# Mutations in an antibody Fv designed against an AlpA family regulator

The target is an AlpA family transcriptional regulator from Burkholderiaceae, or a domain of it: MHPVISSLGTNLTDDRHLRPNAAAEYLGIGLSTLFKYAKYDPTFPKGIKLSTKCTVYSMRSLAEWVHSKRAA

The starting Fv, numbered sequentially along each chain (H: heavy, L: light; target residues carry no prefix), is: VH: DVQLKQSGPGLVQPSQSLSITCTVSGFSLTSKGVHWVRQSPGKGLEWLGVIGQSGSIDYNAAFISRLTISKDNSKSQVFFKMNSLQANDTGIYYCGRKLFLGIIDYWGQGTSVTVSS VL: DIQMTQTTSSLSASLGDRVTISCRASQDILRFLNWYQQKPDGTVKLLIYYASKLQSGVPSRFSGSGSGTDYSLTISNLEQEDIATYFCQQGIGRPVTFGGGTKLEIK

Structure prediction before any mutation:
């Protein structure tokens, strides 16, 4: 049903993954704001759960998300 | 008014260490991070690393073996130390306020560094 | 690493001219392209961020454009104070990288 945001995420740069603190800093927002976006914004990149306490975000996907917000 | 003011020696002997202090005002280091960038005749502008508001650090891989960035939030100071300087490390070293996605909106005045031959 | 290329290293123009400085990225940087001005005394200022957004306090004769891999900075109505070197920069990837700079002189 929902479109898959994939394949275009094949990055030519290293596909660096960021823990939530580093992801928030990359985006220039607070950690609590990052979690608010992750919970309530359906367009926010899905975190990759490596374990119950380890979620990471693709750096490229975060940049693409910021780009899509500014284009809207 | 946002300002970044830099201090540190201008002349360094080969193989010695460079230390620069970037003192910030008009913002808190708990709110925004700081980038370090240098300019050299041979390589132009090179990004050296960044320290984020949480204290997390990302270094340019080319410098990670000899570069240490740290800060003291209560003193509004960011510290830059690079070891084992050689002649090709001669240049101007800048600190700059980090915004999102690599924007550097305010720059320090620069620290001119000469590594004597 | 994302390479940033400014093929023109120096440029001469007259007061009042319109000049355009080009910058190319080695891959799509999603308009996360910034422009900086370095004055002869070494002072650096942000001019443009996100390809086309004017930083506060920057004269409106400066403008930026582009997308994907190709970007440009335009200075209309060139003034004496615009003598400087102009650098493009991407911050989307790591390491952060800059173009080689374009030195603008007024003849």
């Amino acid at each position: 049903m929902h479109p898959v945001i994939s394949s275009l995420g094949t990055n030519l740069t290293d596909d660096r993954h960021l823990r939530p603190n580093a992801a928030a800093e990359y985006l220039g927002i607070g950690l609590s704001t990052l979690f608010k976006y992750a919970k309530y914004d359906p367009t926010f990149p899905k975190g990759i759960k490596l374990s119950t306490k380890c979620t990471v975000y693709s750096m490229r996907s975060l940049a693409e998300w910021v780009h899509s917000k500014r284009a809207a | 008014d946002v300002q970044l003011k830099q201090s540190g020696p201008g002349l360094v002997q080969p193989s010695q260490s460079l230390s620069i202090t970037c003192t910030v005002s008009g913002f808190s280091l708990t709110s925004k991070g700081v980038h370090w960038v240098r300019q050299s005749p041979g390589k132009g502008l090179e990004w050296l690393g960044v320290i984020g508001q949480s204290g997390s650090i990302d270094y340019n891989a080319a410098f990670i073996s000899r570069l240490t960035i740290s800060k003291d939030n209560s003193k509004s100071q960011v510290f830059f130390k690079m070891n084992s300087l050689q002649a090709n490390d001669t240049g101007i070293y800048y600190c700059g306020r980090k915004l999102f996605l690599g924007i550097i909106d305010y720059w320090g005045q620069g620290t001119s560094v000469t590594v004597s031959s | 690493d994302i390479q940033m290329t400014q093929t023109t290293s120096s440029l001469s123009a007259s007061l009042g001219d319109r000049v355009t400085i080009s910058c190319r990225a080695s891959q799509d940087i999603l308009r996360f392209l910034n422009w900086y001005q370095q004055k002869p005394d070494g002072t650096v200022k942000l001019l443009i961020y996100y390809a086309s957004k004017l930083q506060s306090g920057v004269p409106s004769r400066f403008s930026g454009s582009g997308s994907g891999t190709d970007y440009s900075l335009t200075i209309s109505n060139l003034e004496q104070e615009d003598i400087a070197t102009y650098f493009c920069q991407q911050g989307i990837g790591r390491p952060v990288t800059f173009g080689g700079g374009t030195k603008l002189e007024i003849k």

Every structure and binding outcome here is a computed prediction, not a measurement.

## H:K98R + H:L101V + L:Y50D

H:K98 hydrogen-bonds to the E25 backbone. H:L101 lies against Y26 and V66 and shares a backbone hydrogen bond with Y26, while L:Y50 bonds to H67 and rests on R70. The model says these mutations greatly weaken the interface. No reliable pose emerges, and the loss cannot be assigned among them.

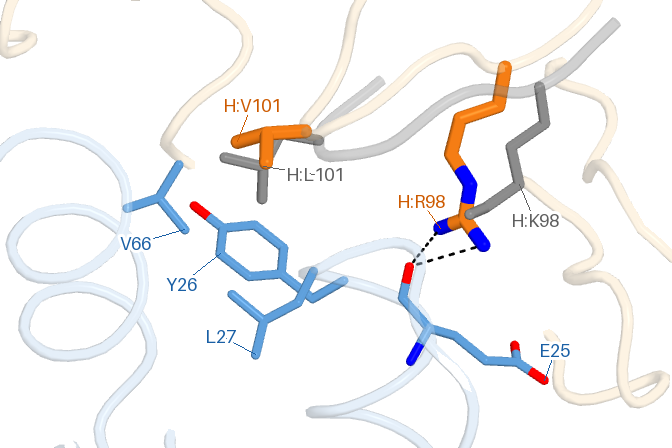
H:L101V and H:K98R near E25, Y26, L27 and V66, with old side chains gray, new ones orange and target residues blue. Only one of the repeated predictions is pictured each time, with dashes for its possible hydrogen bonds; the description keeps to bonds found in a majority of the models.

## L:L30Y

L:L30 sits against R60, A63, E64 and H67, with its backbone bonded to H67. Once tyrosine is introduced, the Fv is predicted to bind far more weakly. The model cannot place it with confidence; the ring may be too bulky for this helix face.

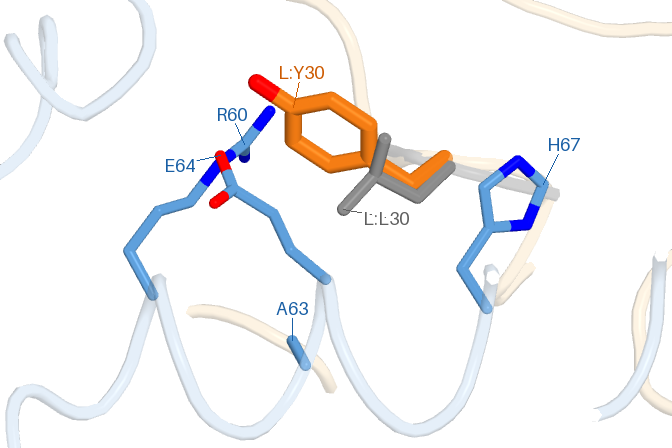
L:L30Y, laid onto the parent's pose, near R60, A63, E64 and H67.

## H:F100A

H:F100 contacts L27 and V66. The predicted effect of alanine is favorable, and the variant becomes the parent. H:A100 keeps only L27, while H:Q53 gains a backbone hydrogen bond to E25 and L:R94 leaves Y26. Removing the ring may let the neighboring loops seat better.

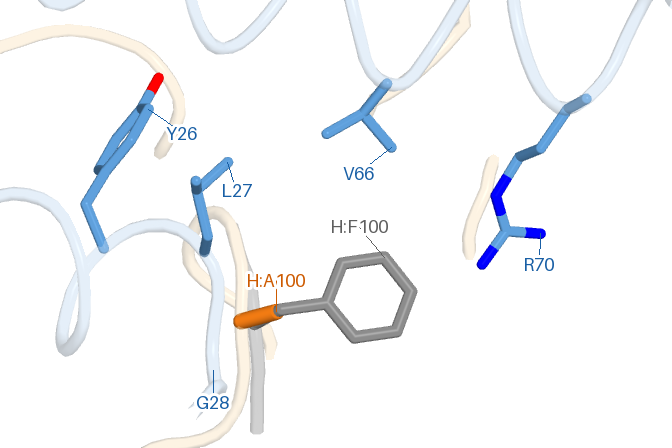
H:F100A near L27 and V66.

## L:R31I + L:Y50W + L:R94G

L:R31 touches H67, L:Y50 engages H67 and R70, and L:R94 lies against R16 and M59. Against the parent, the computed outcome is positive, and all three mutations are carried forward.

L:I31 spans H67 and R70, L:W50 covers V66 and R70, and L:G94 makes almost no contact. L:D28 gains a salt bridge to R60, while L:L30 loses its bond to H67. Added nonpolar contact and less positive charge near target arginines could both help, but this trial cannot separate them.

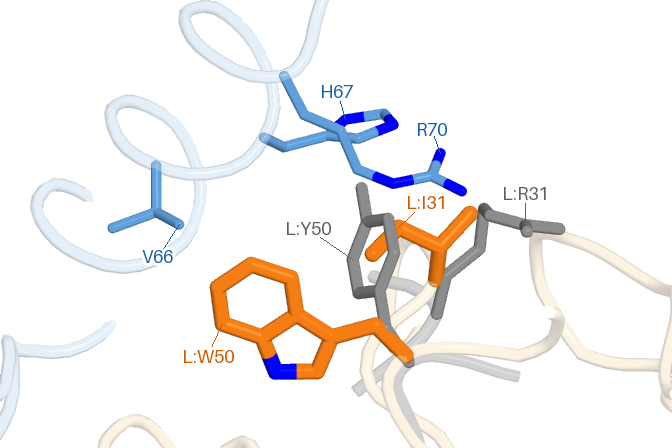
L:Y50W and L:R31I near V66, H67 and R70.

## H:I57T + H:D58N + L:W50Y

H:I57 has no steady contact, H:D58 forms a salt bridge with R16, and L:W50 covers V66 and R70. The model predicts a much weaker interface. The pose shifts, neither H:T57 nor H:N58 holds the target, and L:Y50 retains only R70. Losing the salt bridge and losing V66 are both plausible causes.

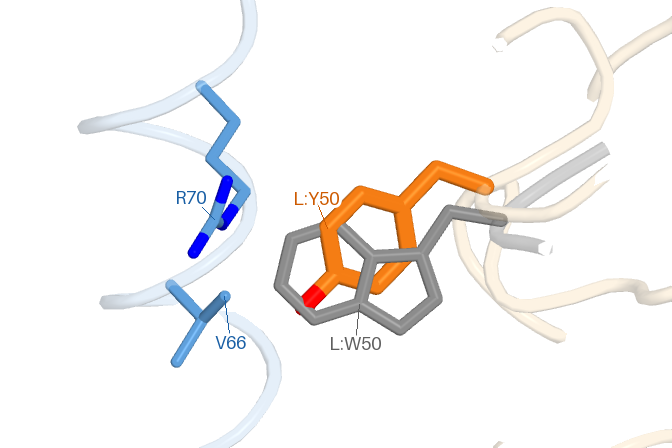
L:W50Y near V66 and R70.

## H:S54L + H:I57N + H:L101T

H:S54 touches N21 and hydrogen-bonds to E25 through both backbone and side chain. H:I57 is free of the target, and H:L101 contacts Y26, A63 and V66. With these mutations, predicted binding weakens.

H:L54 rests on N21 and E25, keeping its backbone bond, and H:N57 stays free. H:T101 holds only Y26, and in the shifted pose L:L30 loses A63 and H67. Thinner nonpolar contact along that helix may be responsible.

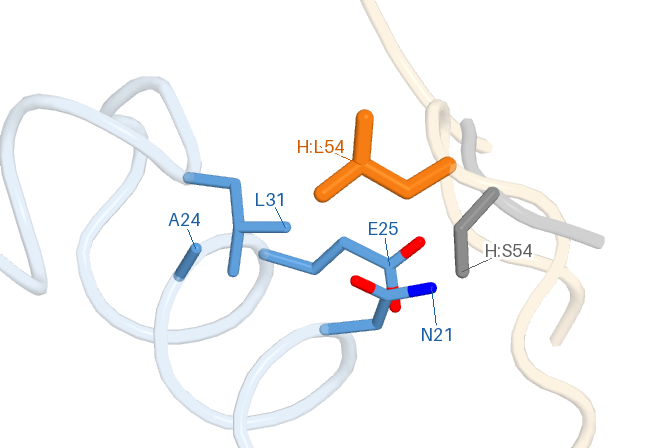
H:S54L near N21, A24, E25 and L31.

## L:W50E

L:W50 lies across V66 and R70. Glutamate here is predicted to be unfavorable for binding. It forms a salt bridge with R70 but gives up V66; H:S56 also loses a bond to E25, and H:L101 loses A63. An exposed charge pair apparently does not replace the broad indole surface.

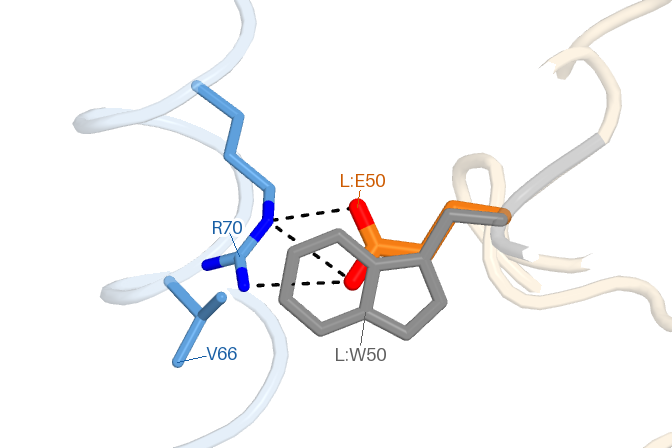
L:W50E near V66 and R70.

## H:G52A + H:L101Y + L:S52A

H:G52 grazes E25, L:S52 grazes R70, and H:L101 contacts Y26, A63 and V66. The computed result falls far below the parent, with no dependable pose. Tyrosine could overfill the leucine's site, although either alanine may contribute.

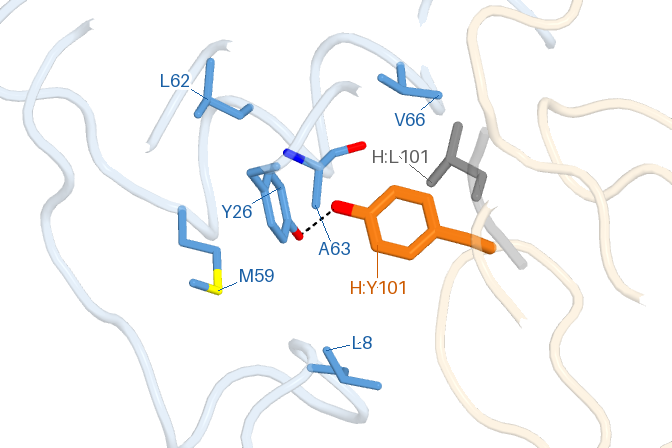
H:L101Y near Y26, M59, A63 and V66.

## H:Q53R

H:Q53 rests against E25. The model says arginine leaves the interface about as strong as before, and the parent is retained. H:R53 bonds to the I29 backbone instead of pairing with E25, apparently trading one modest contact for another.

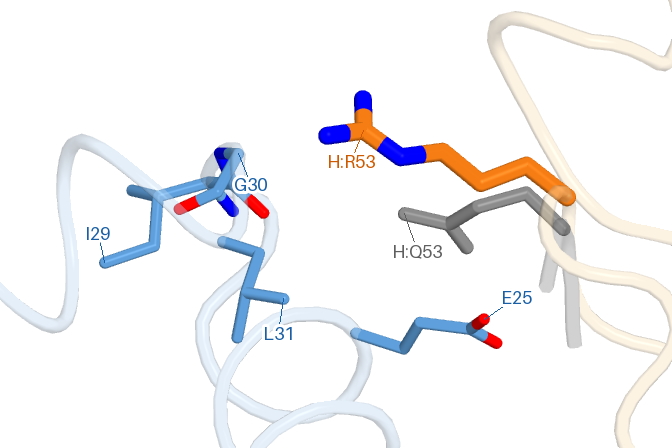
H:Q53R near E25, I29, G30 and L31.

## L:D28S

L:D28 holds R60 by a backbone hydrogen bond and a salt bridge. With serine, the Fv is predicted to bind neither more nor less tightly, and the parent stands. L:S28 scarcely reaches R60, so those bonds seem to add little, perhaps because water competes for them.

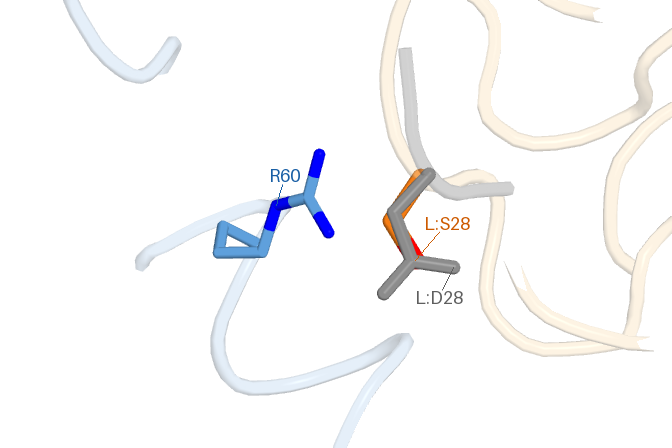
L:D28S near R60.

## L:L30V

L:L30 contacts A63, E64 and H67. The predicted effect of valine is strongly unfavorable. The shorter side chain reaches only H67, and a new contact between L:I92 and A63 does not compensate. Since tyrosine also fares poorly, the site seems to need leucine's size and shape.

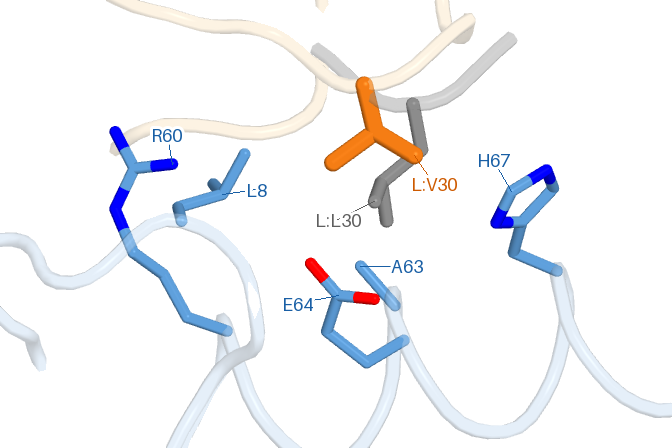
L:L30V near R60, A63, E64 and H67.

## H:I57E + H:A100F + L:I92F

H:I57 makes no lasting contact, H:A100 touches L27, and the L:I92 backbone bonds to Y26. Relative to the parent, the computed outcome is sharply negative.

H:E57 brushes H2 and P3, H:F100 contacts L27 and G28, and L:F92 adds R60 and A63. Meanwhile L:D28 loses R60 and L:L30 loses A63. The ring at L:92 may displace its neighbors, and H:A100F undoes an earlier gain, but their shares are unresolved.

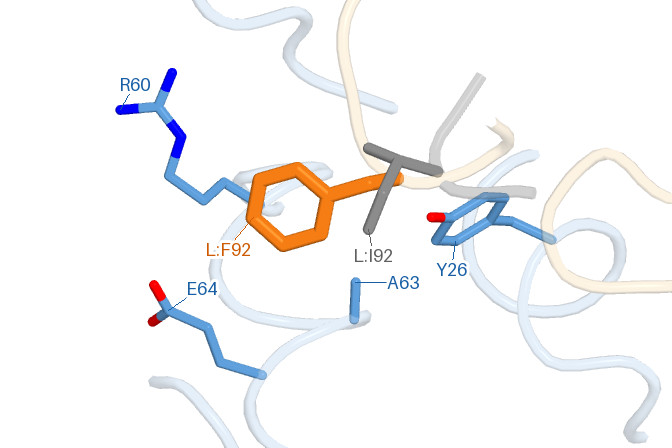
L:I92F near Y26, R60, A63 and E64.

## H:L101V

H:L101 lies against Y26, A63 and V66. The model says valine alone greatly weakens the interface. The backbone bond to Y26 survives, but the pose shifts and both H:V101 and L:L30 lose A63. Leucine's reach probably sets how the Fv sits, consistent with the losses in every earlier variant that replaces it.

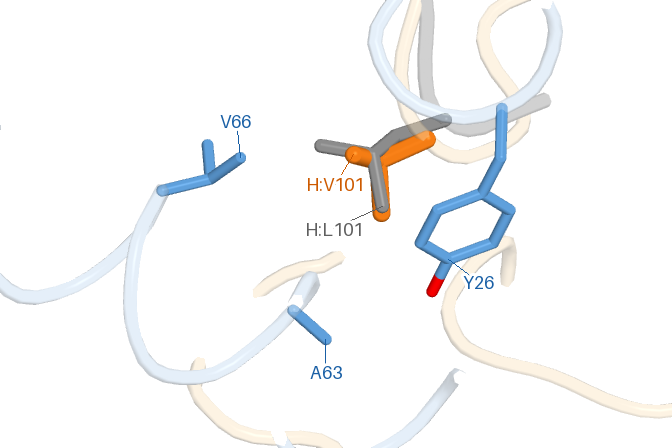
H:L101V near Y26, A63 and V66.

## H:S54F

H:S54 touches N21 and bonds twice to E25. Once phenylalanine is introduced, predicted binding tightens, and this variant becomes the parent.

The ring spreads over N21, A24, E25, G30 and L31, and the backbone bond to E25 remains. H:G55 and H:S56 add their own backbone bonds to E25, and H:S56 meets A22. The ring probably covers a patch that serine is too small to use; leucine, tried only in combination, reaches just part of it.

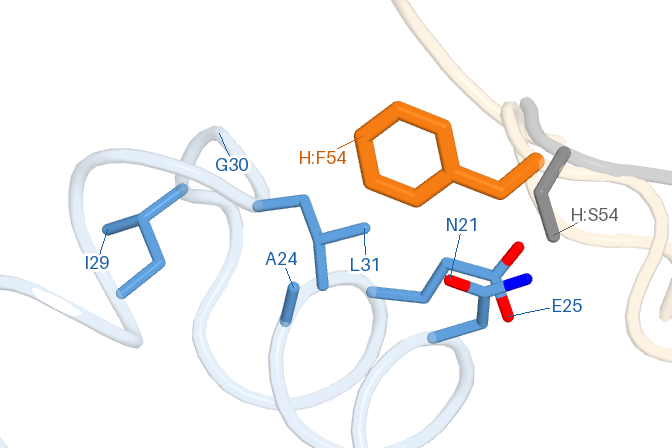
H:S54F near N21, A24, E25, G30 and L31.

## L:G94R

L:G94 only skims R16 and M59. Restoring arginine is predicted to be neutral, so glycine stays. L:R94 regains both contacts, perhaps offset by repulsion from R16. This suggests that the earlier light-chain gain owes more to positions L:31 and L:50.

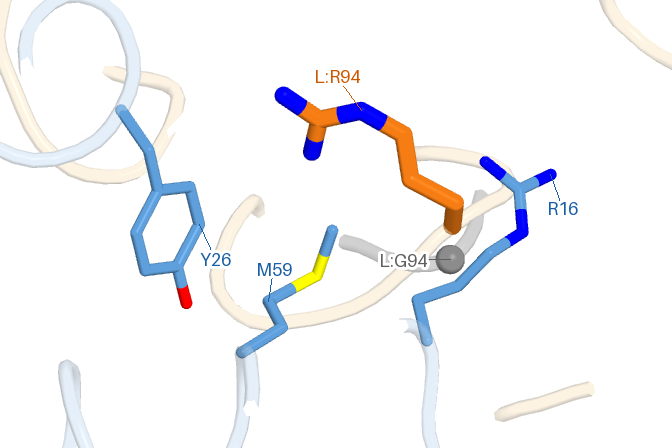
L:G94R near R16, Y26 and M59.

## L:I31E

L:I31 contacts H67 and R70. The computed outcome for glutamate is flat, and the parent is kept. L:E31 forms a salt bridge with R70, L:W50 gains a backbone bond to R70, and L:L30 touches R60. These seem to balance the lost isoleucine contacts.

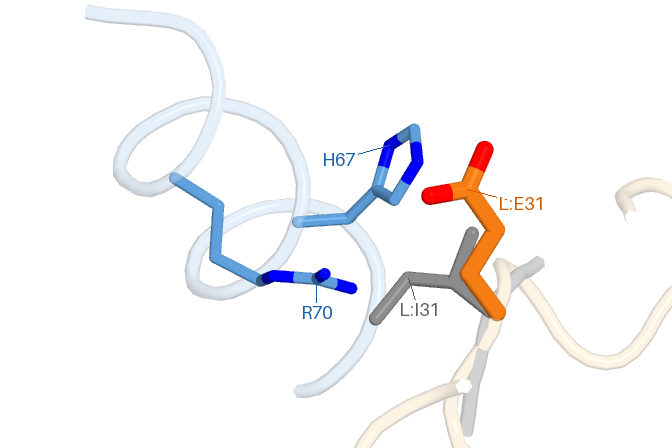
L:I31E near H67 and R70.

## H:F54Y + H:A100L + L:F32W

H:F54 covers N21, A24, E25, G30 and L31, H:A100 touches L27, and L:F32 contacts A63, V66 and H67. The model predicts a weaker interface.

H:Y54 bonds to the L31 backbone but loses A24, and H:L100 still touches only L27. L:W32 bonds to the A63 backbone and keeps V66 and H67, while L:W50 loses V66. Crowding by larger side chains may outweigh the new bonds, though no single mutation is isolated.

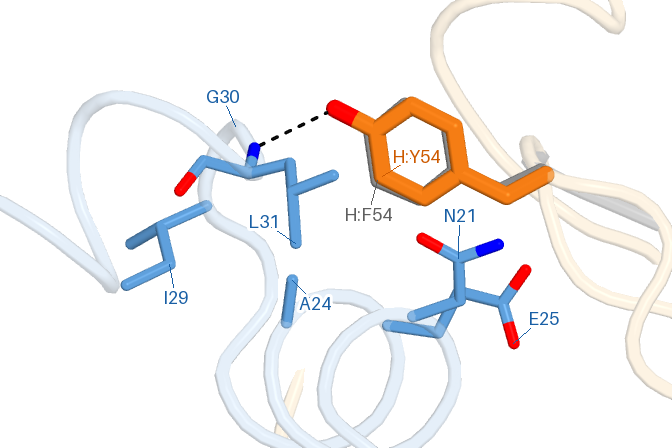
H:F54Y near N21, A24, E25, G30 and L31.

## The resulting design

The best design carries H:S54F + H:F100A + L:R31I + L:Y50W + L:R94G. Its interface is modelled with confidence, and it is predicted to bind far better than the starting Fv.

Its sequence is: VH: DVQLKQSGPGLVQPSQSLSITCTVSGFSLTSKGVHWVRQSPGKGLEWLGVIGQFGSIDYNAAFISRLTISKDNSKSQVFFKMNSLQANDTGIYYCGRKLALGIIDYWGQGTSVTVSS VL: DIQMTQTTSSLSASLGDRVTISCRASQDILIFLNWYQQKPDGTVKLLIYWASKLQSGVPSRFSGSGSGTDYSLTISNLEQEDIATYFCQQGIGGPVTFGGGTKLEIK

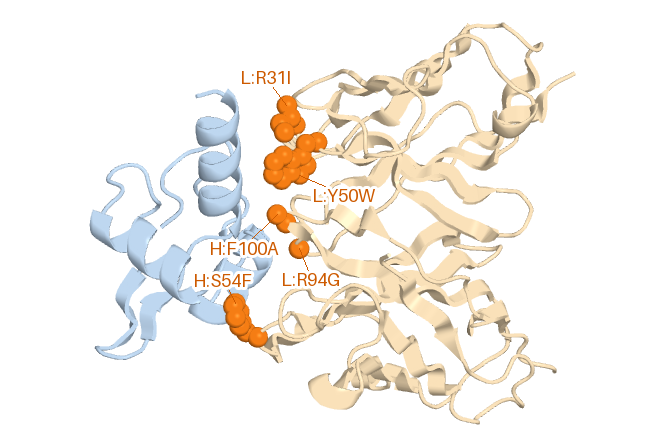
The final complex, with the target pale blue, the binder pale orange and side chains that differ from the start as orange spheres.

## What the target asks of a binder

The predictions favor closely fitted nonpolar side chains on two adjoining surfaces. On the surface formed by Y26 and the helix bearing A63, V66, H67 and R70, they favor leucine at H:101 and L:30 and tryptophan at L:50, with L:F32 alongside. Around N21, A24, G30 and L31, they favor phenylalanine at H:54. Between these surfaces, next to L27, alanine is preferred to phenylalanine at H:100.

Hydrogen bonds from H:54–56 and H:K98 to E25, and from the H:L101 and L:I92 backbones to Y26, complete the modelled interface. The H:D58 salt bridge to R16 is prudent to keep, although it is never tested alone. Positions H:53, L:28, L:31 and L:94 tolerate the alternatives tried.

The predictions argue against shortening either key leucine, placing tyrosine at L:30, or trading the L:W50 ring for a charge. Salt bridges to R60 and R70 bring no clear predicted gain, and extra bulk appears useful only where the target offers uncovered surface.